Client: The target is a DUF1330 domain-containing protein from Gammaproteobacteria.

Target sequence: MTAYVVVDNEVKNQKEYQKYLKLITPTVHKYSGRYLIRAGKIIYHDSKWVPERLVVIAFDNESLASKWVNSEELSHIHAMRRKYSKSRLIIIEGVTDSITGE

Starting minibinder: SEKEVAEALLNILEEIVKDFTEEEFLDFQEFLEKQFLKLLERVYGDDREIKQELHEKFQAFLGELFIRYVKRKKAAQ

Predicted complex (target, then binder):
């Protein structure tokens, strides 16, 4: 079942955040992740939630997503994300059947 | 095979970067990506699909190199 990493980052230190992006991006591909949204322009909103930098990465399964988020090798890079931005990250399951929602 | 060539390159590059600072690693990574993109443009020109596919594979290669770099730096502490 496809798993998604959804990240909402409010950048606090632009220069150091750019270093984070350059280091983390190749690792997404190493773990077979696929960027579906990467700080895309918000076209419409009707609420107070207007994320600055929303990222959605698809992984073939939860195990790959969890390895990317939780690996010891990447822990200091994920720490850079948390240090240089106000960051909210979740791993969430995709739909099984878009008609039934299962 | 492609996997054997990639592994041999990773072994060489891992030794080159083992004593780099993270800033030096970033500079080296950007240099490699720039050269790879120049090569893709020269060889594949207007074929956007193959260029994107190969660029993504190269990104995965760079990600593996970084993981090896981090492992070596941690083991050396």

Consultant: Every structure and shift in binding discussed here is a computational prediction, not an observation.

Client: How does the binder fare with E23→D in helix 2 and K71→R in helix 3?

Consultant: This candidate comes out ahead in the prediction and becomes the incumbent, the design that subsequent changes build on. Both changes preserve charge, so D23 still forms a salt bridge with target K19, and R71 with target E73. Nearby, binder I67 shifts from target K30 and Y31 to L74. Neither change can be credited alone.

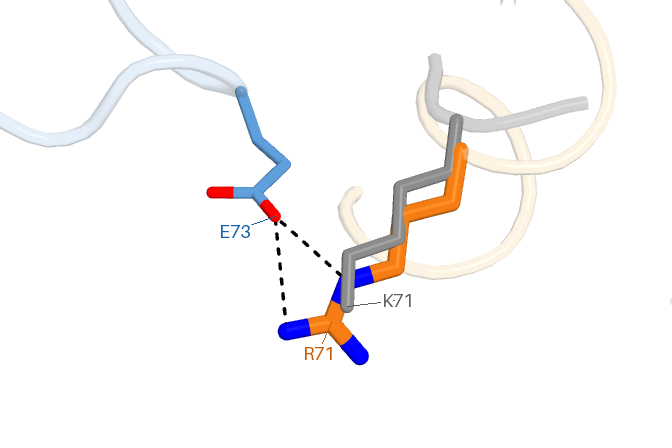
K71→R beside target E73, with the old side chain gray, the new one orange and the target residue blue. Only one of the repeated predictions is pictured each time, with dashes for its possible hydrogen bonds; only those that persist from model to model count as bonds in the text.

Client: What about Q59→M and F66→V, both in helix 3?

Consultant: The calculation favors them, and both carry forward. M59 lies against target P26 and H29 as glutamine does, and its nonpolar chain may suit those rings better. V66 keeps target L23 but gives up phenylalanine's contacts with L74, H76 and I77, so its share in the gain is unclear.

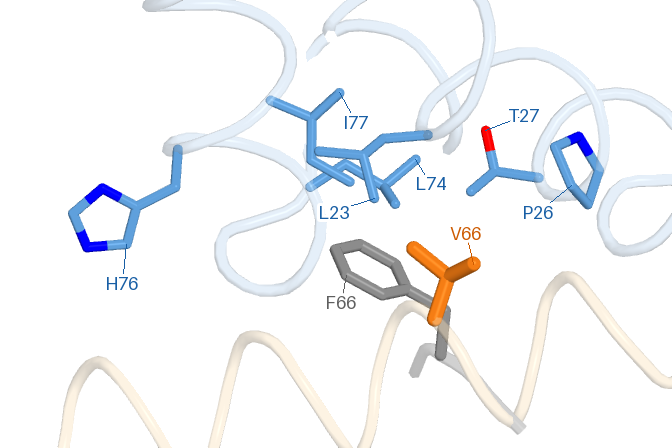
F66→V with target L23, L74, H76 and I77.

Client: And L26→R in helix 2 with K74→L in helix 3?

Consultant: That candidate comes out far behind. Binder L26 rests on target K19, K22 and L23, whereas arginine keeps only K22 and brings positive charge toward lysines, a likely penalty. L74 trades a salt bridge with target E72 for contact with H76.

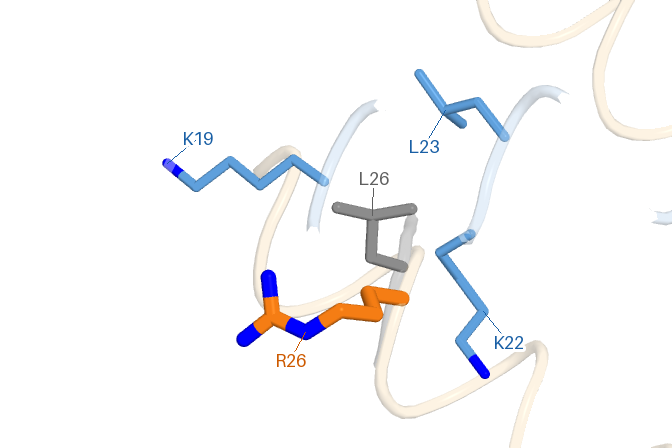
L26→R with target K19, K22 and L23.

Client: What comes of Q29→R in helix 2 together with V66→L?

Consultant: They are strongly disfavored. Binder Q29 hydrogen-bonds to the backbone of target K22, while arginine leans on target P26 instead. L66 reaches target I77, but binder V70 loses that contact. The missing hydrogen bond and the added bulk are both plausible causes.

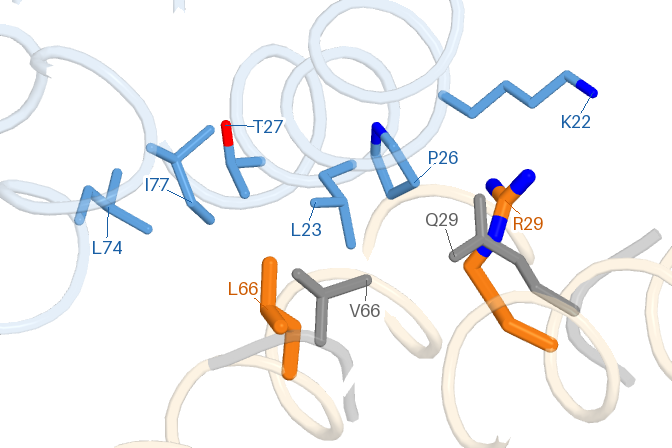
V66→L and Q29→R with target K22, L23, P26 and I77.

Client: How about V66→D with K74→Y?

Consultant: The prediction puts them far behind. No reliable pose emerges, so there are no new contacts to read. My inference is that aspartate, replacing a valine that touches target L23, would have to shed water in a nonpolar spot.

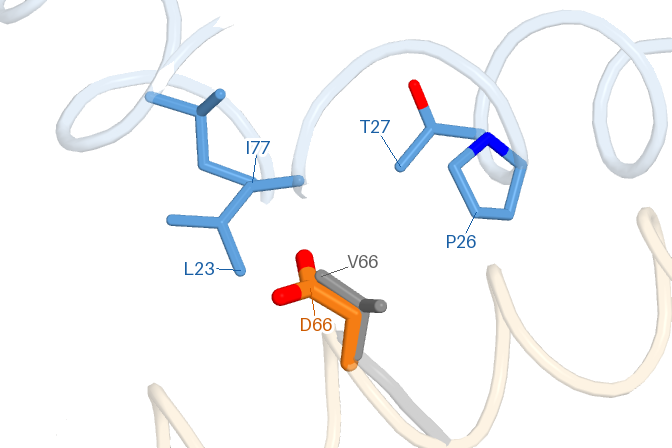
V66→D, overlaid on the incumbent's pose, with target L23, P26, T27 and I77.

Client: What do E22→D and F25→D do in helix 2?

Consultant: The calculation strongly disfavors them. Neither aspartate holds a lasting contact with the target. Binder position 22 is no longer near the like charge of target E16, but the F25 ring is gone from target L23. Losing that nonpolar cover may outweigh a new salt bridge between binder D27 and target K22.

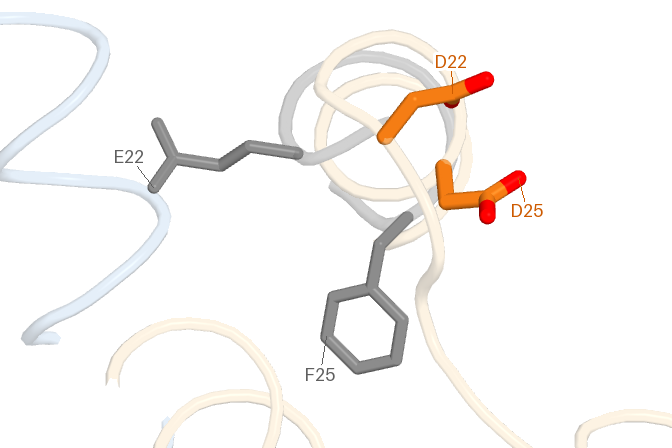
E22→D and F25→D, with the old binder overlaid on the new pose and no target residue near enough to draw.

Client: And Q29→L with G63→L in helix 3?

Consultant: This candidate falls far behind, with no dependable pose. In the incumbent, G63 just grazes target P26, T27 and K30, so there may be no room for a leucine. The other change removes the amide that bonds to the target backbone, which could also matter.

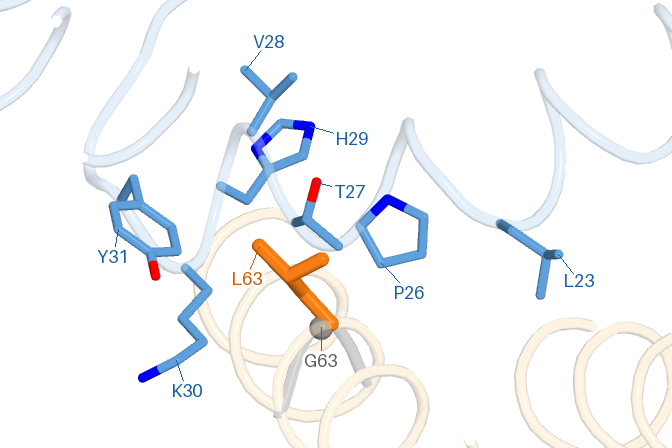
G63→L, overlaid on the incumbent's pose, with target P26, T27 and K30.

Client: What happens with V70→A and K74→Y, near the end of helix 3?

Consultant: They come out about level, and the incumbent stays. V70 sits against target H76 and I77, while alanine only brushes I77. Y74 exchanges the salt bridge with target E72 for contact with H76, perhaps compensating. Its tolerance here points toward V66→D as the trouble in the earlier pairing.

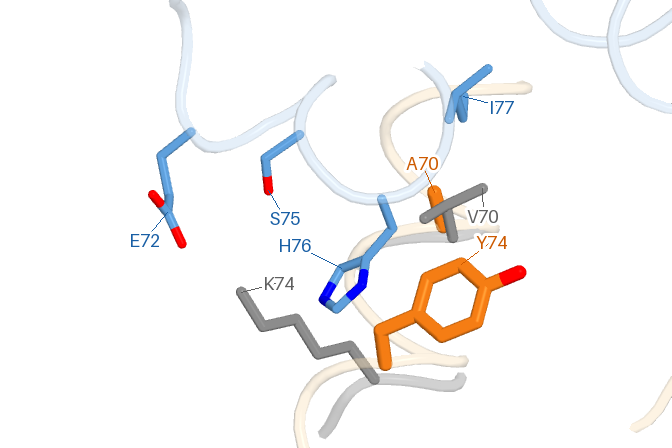
K74→Y and V70→A with target E72, H76 and I77.

Client: How do L26→F and V66→F fare?

Consultant: They are heavily disfavored by the calculation. F26 keeps target K19 and K22 but misses L23, and binder F25 loses L23 too. F66 reaches target L74 and I77 while binder V70 lets go of I77. The rings may be disturbing their neighbors' fit, though I cannot separate their effects.

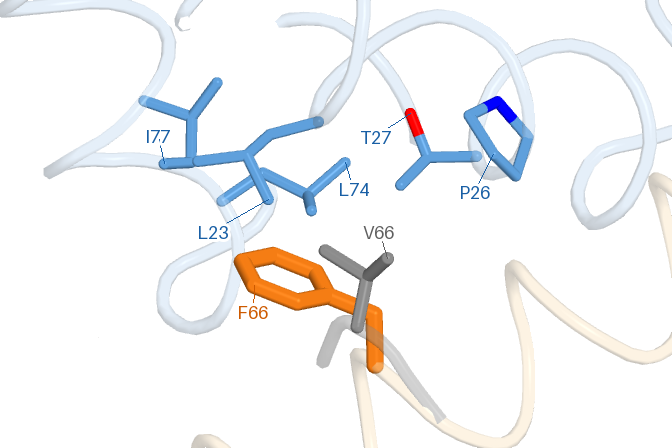
V66→F with target L23, L74 and I77.

Client: What about Q29→Y with M59→E?

Consultant: That pair trails far behind in the prediction. Y29 touches target P26 in place of the backbone hydrogen bond. E59 keeps target H29 but leaves P26, as does binder L62. A carboxylate is probably a poor partner for that nonpolar proline ring.

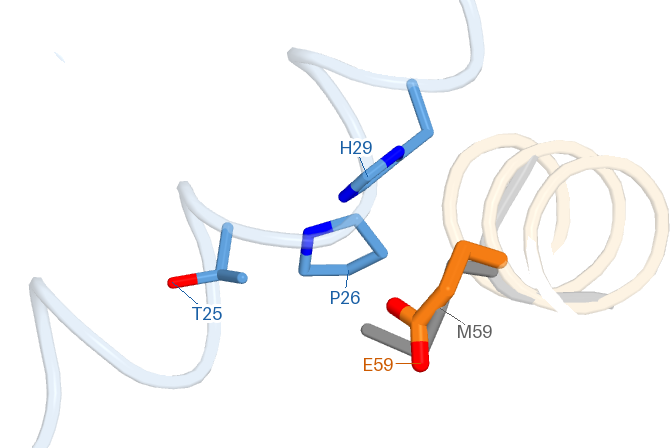
M59→E with target T25, P26 and H29.

Client: And L26→W with I67→H in helix 3?

Consultant: The calculation strongly disfavors this candidate, and the binder adopts a different pose. W26 touches target K19 and K22 but loses L23. H67 abandons isoleucine's partners, target K30, E73 and L74, to lie against L23 and hydrogen-bond to its backbone. A new hydrogen bond need not pay for the contacts given up.

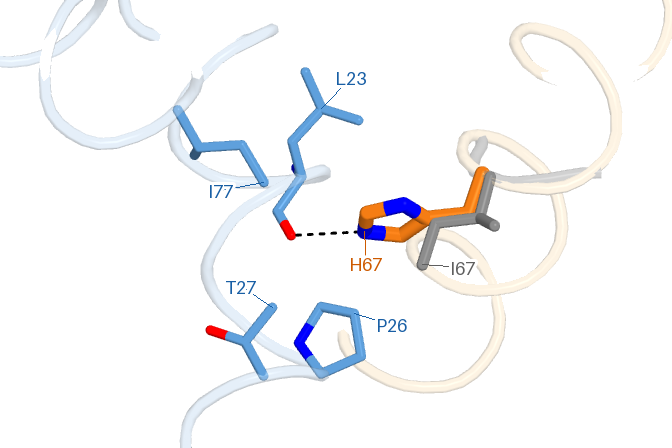
I67→H, with the old binder overlaid on the new pose, beside target L23, P26, T27 and I77.

Client: What if G63→L is paired with its neighbor, E64→D?

Consultant: It comes out far behind, without a trustworthy pose. Shortening E64 could strain its salt bridge with target K30. However, both candidates containing L63 lack a reliable pose, which suggests that helix 3 needs glycine's small size to approach the target.

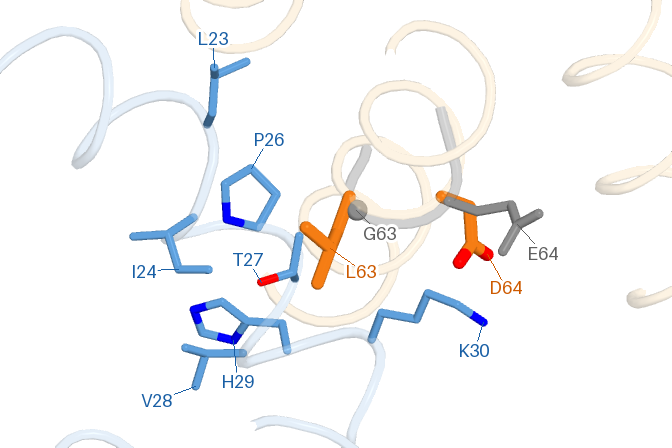
G63→L and E64→D, overlaid on the incumbent's pose, with target P26, T27, H29 and K30.

Client: How about E49→D and V70→I, both in helix 3?

Consultant: The prediction is essentially unchanged, so neither is kept. Binder position 49 has no stable target contact either way, and I70 meets target H76 and I77 just as valine does. Binder K74 loses its salt bridge with target E72, again hinting that this bridge is dispensable.

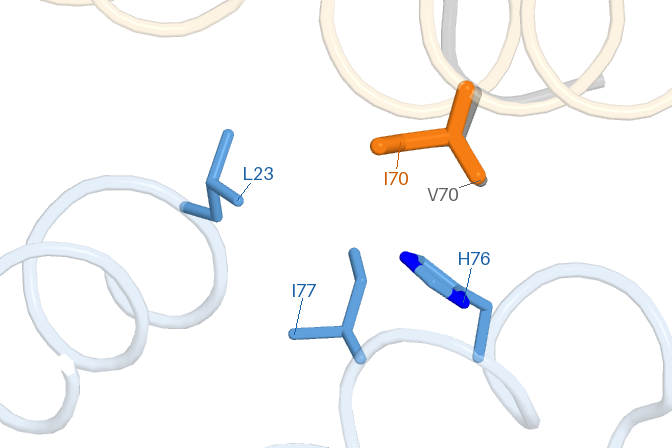
V70→I with target L23, H76 and I77.

Client: What comes of L26→I with V70→L?

Consultant: This candidate is favored by the calculation and becomes the incumbent. I26 retains target K19, K22 and L23, and L70 retains target H76 and I77. Binder E22 moves away from target E16, regaining contact with L23 and a hydrogen bond to H76, while binder V66 leaves L23. The new shapes may seat the helices better, but neither change is isolated.

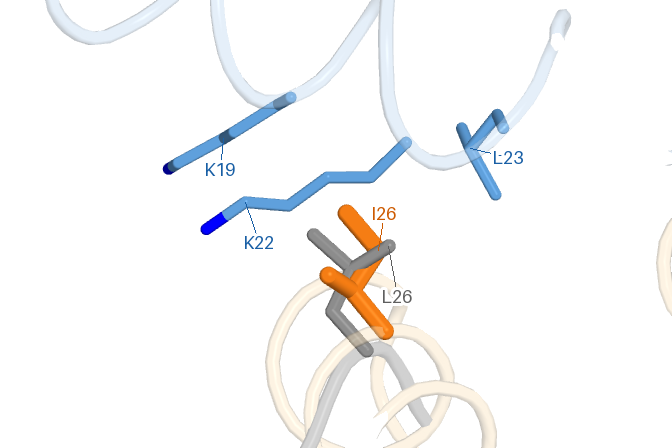
L26→I with target K19, K22 and L23.

Client: And E22→I with E30→R, both in helix 2?

Consultant: They come out behind. I22 only skims target L23 and H76 and cannot make glutamate's hydrogen bond. R30 turns a salt bridge with target K22 into a meeting of like charges. Either loss could explain the result.

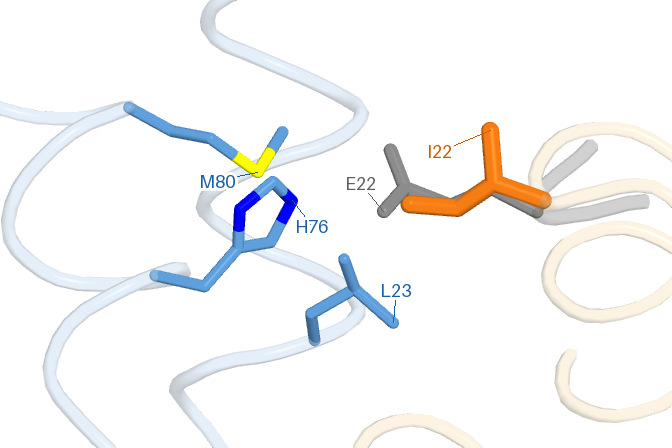
E22→I with target L23, H76 and M80.

Client: How do M59→N and V66→Y fare?

Consultant: The calculation puts them far behind. The shorter, polar N59 keeps target H29 but loses P26. Valine at 66 touches target T27 in the incumbent, whereas tyrosine reaches L23 and I77, and binder L70 loses I77. As with leucine and phenylalanine, bulk at 66 seems to compete with binder position 70.

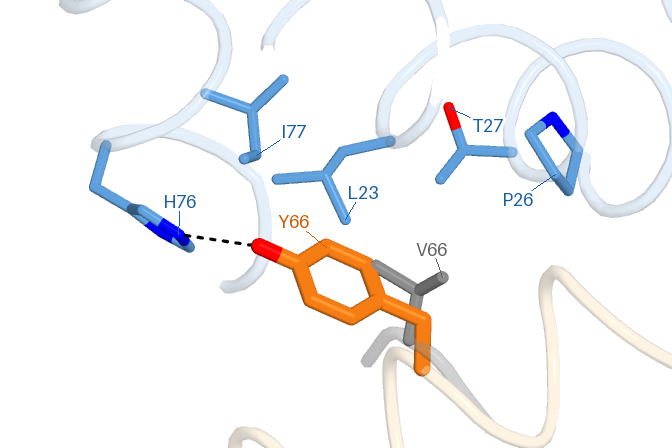
V66→Y with target L23, T27 and I77.

Client: Which design is best overall?

Consultant: The one carrying E23→D, L26→I, Q59→M, F66→V, V70→L and K71→R. It comes out far ahead of the start, with a confidently predicted interface.

Its sequence: SEKEVAEALLNILEEIVKDFTEDEFIDFQEFLEKQFLKLLERVYGDDREIKQELHEKFMAFLGELVIRYLRRKKAAQ

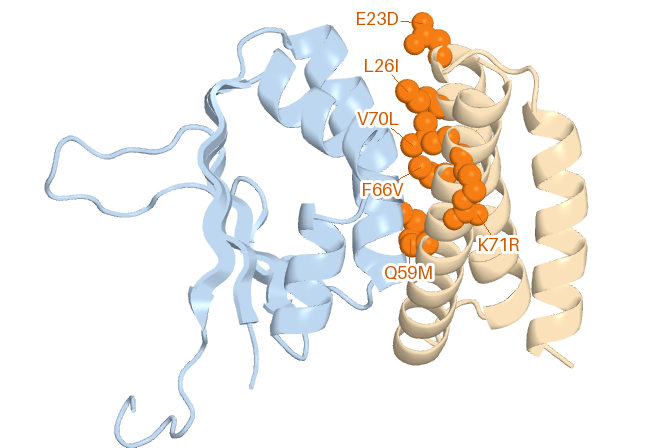
The whole final complex, with the target pale blue, the binder pale orange and side chains that differ from the start as orange spheres.

Client: So what does this target want from a binder?

Consultant: The predictions favor closely fitted nonpolar side chains against the target's helices. Binder F25 and a leucine or isoleucine at 26 cover target L23, binder M59 and L62 cover target P26, binder I67 meets target L74, and binder L70 meets target H76 and I77. Among them, the favored designs stay small, with glycine at 63 and valine at 66.

Around that core, they pair binder D23, E30 and E64 with target K19, K22 and K30, respectively, and binder R71 with target E73. Binder Q29 and E22 supply hydrogen bonds to the target's K22 backbone and H76. Binder positions 70 and 74 look more forgiving.

Since the changes come in pairs, individual blame is inferred. Still, the predictions argue against leucine at binder position 63, bulk or negative charge at 66, aromatics or arginine at 26, aspartate at 25, glutamate or asparagine at 59, replacing Q29, and positive charge facing the target's lysines.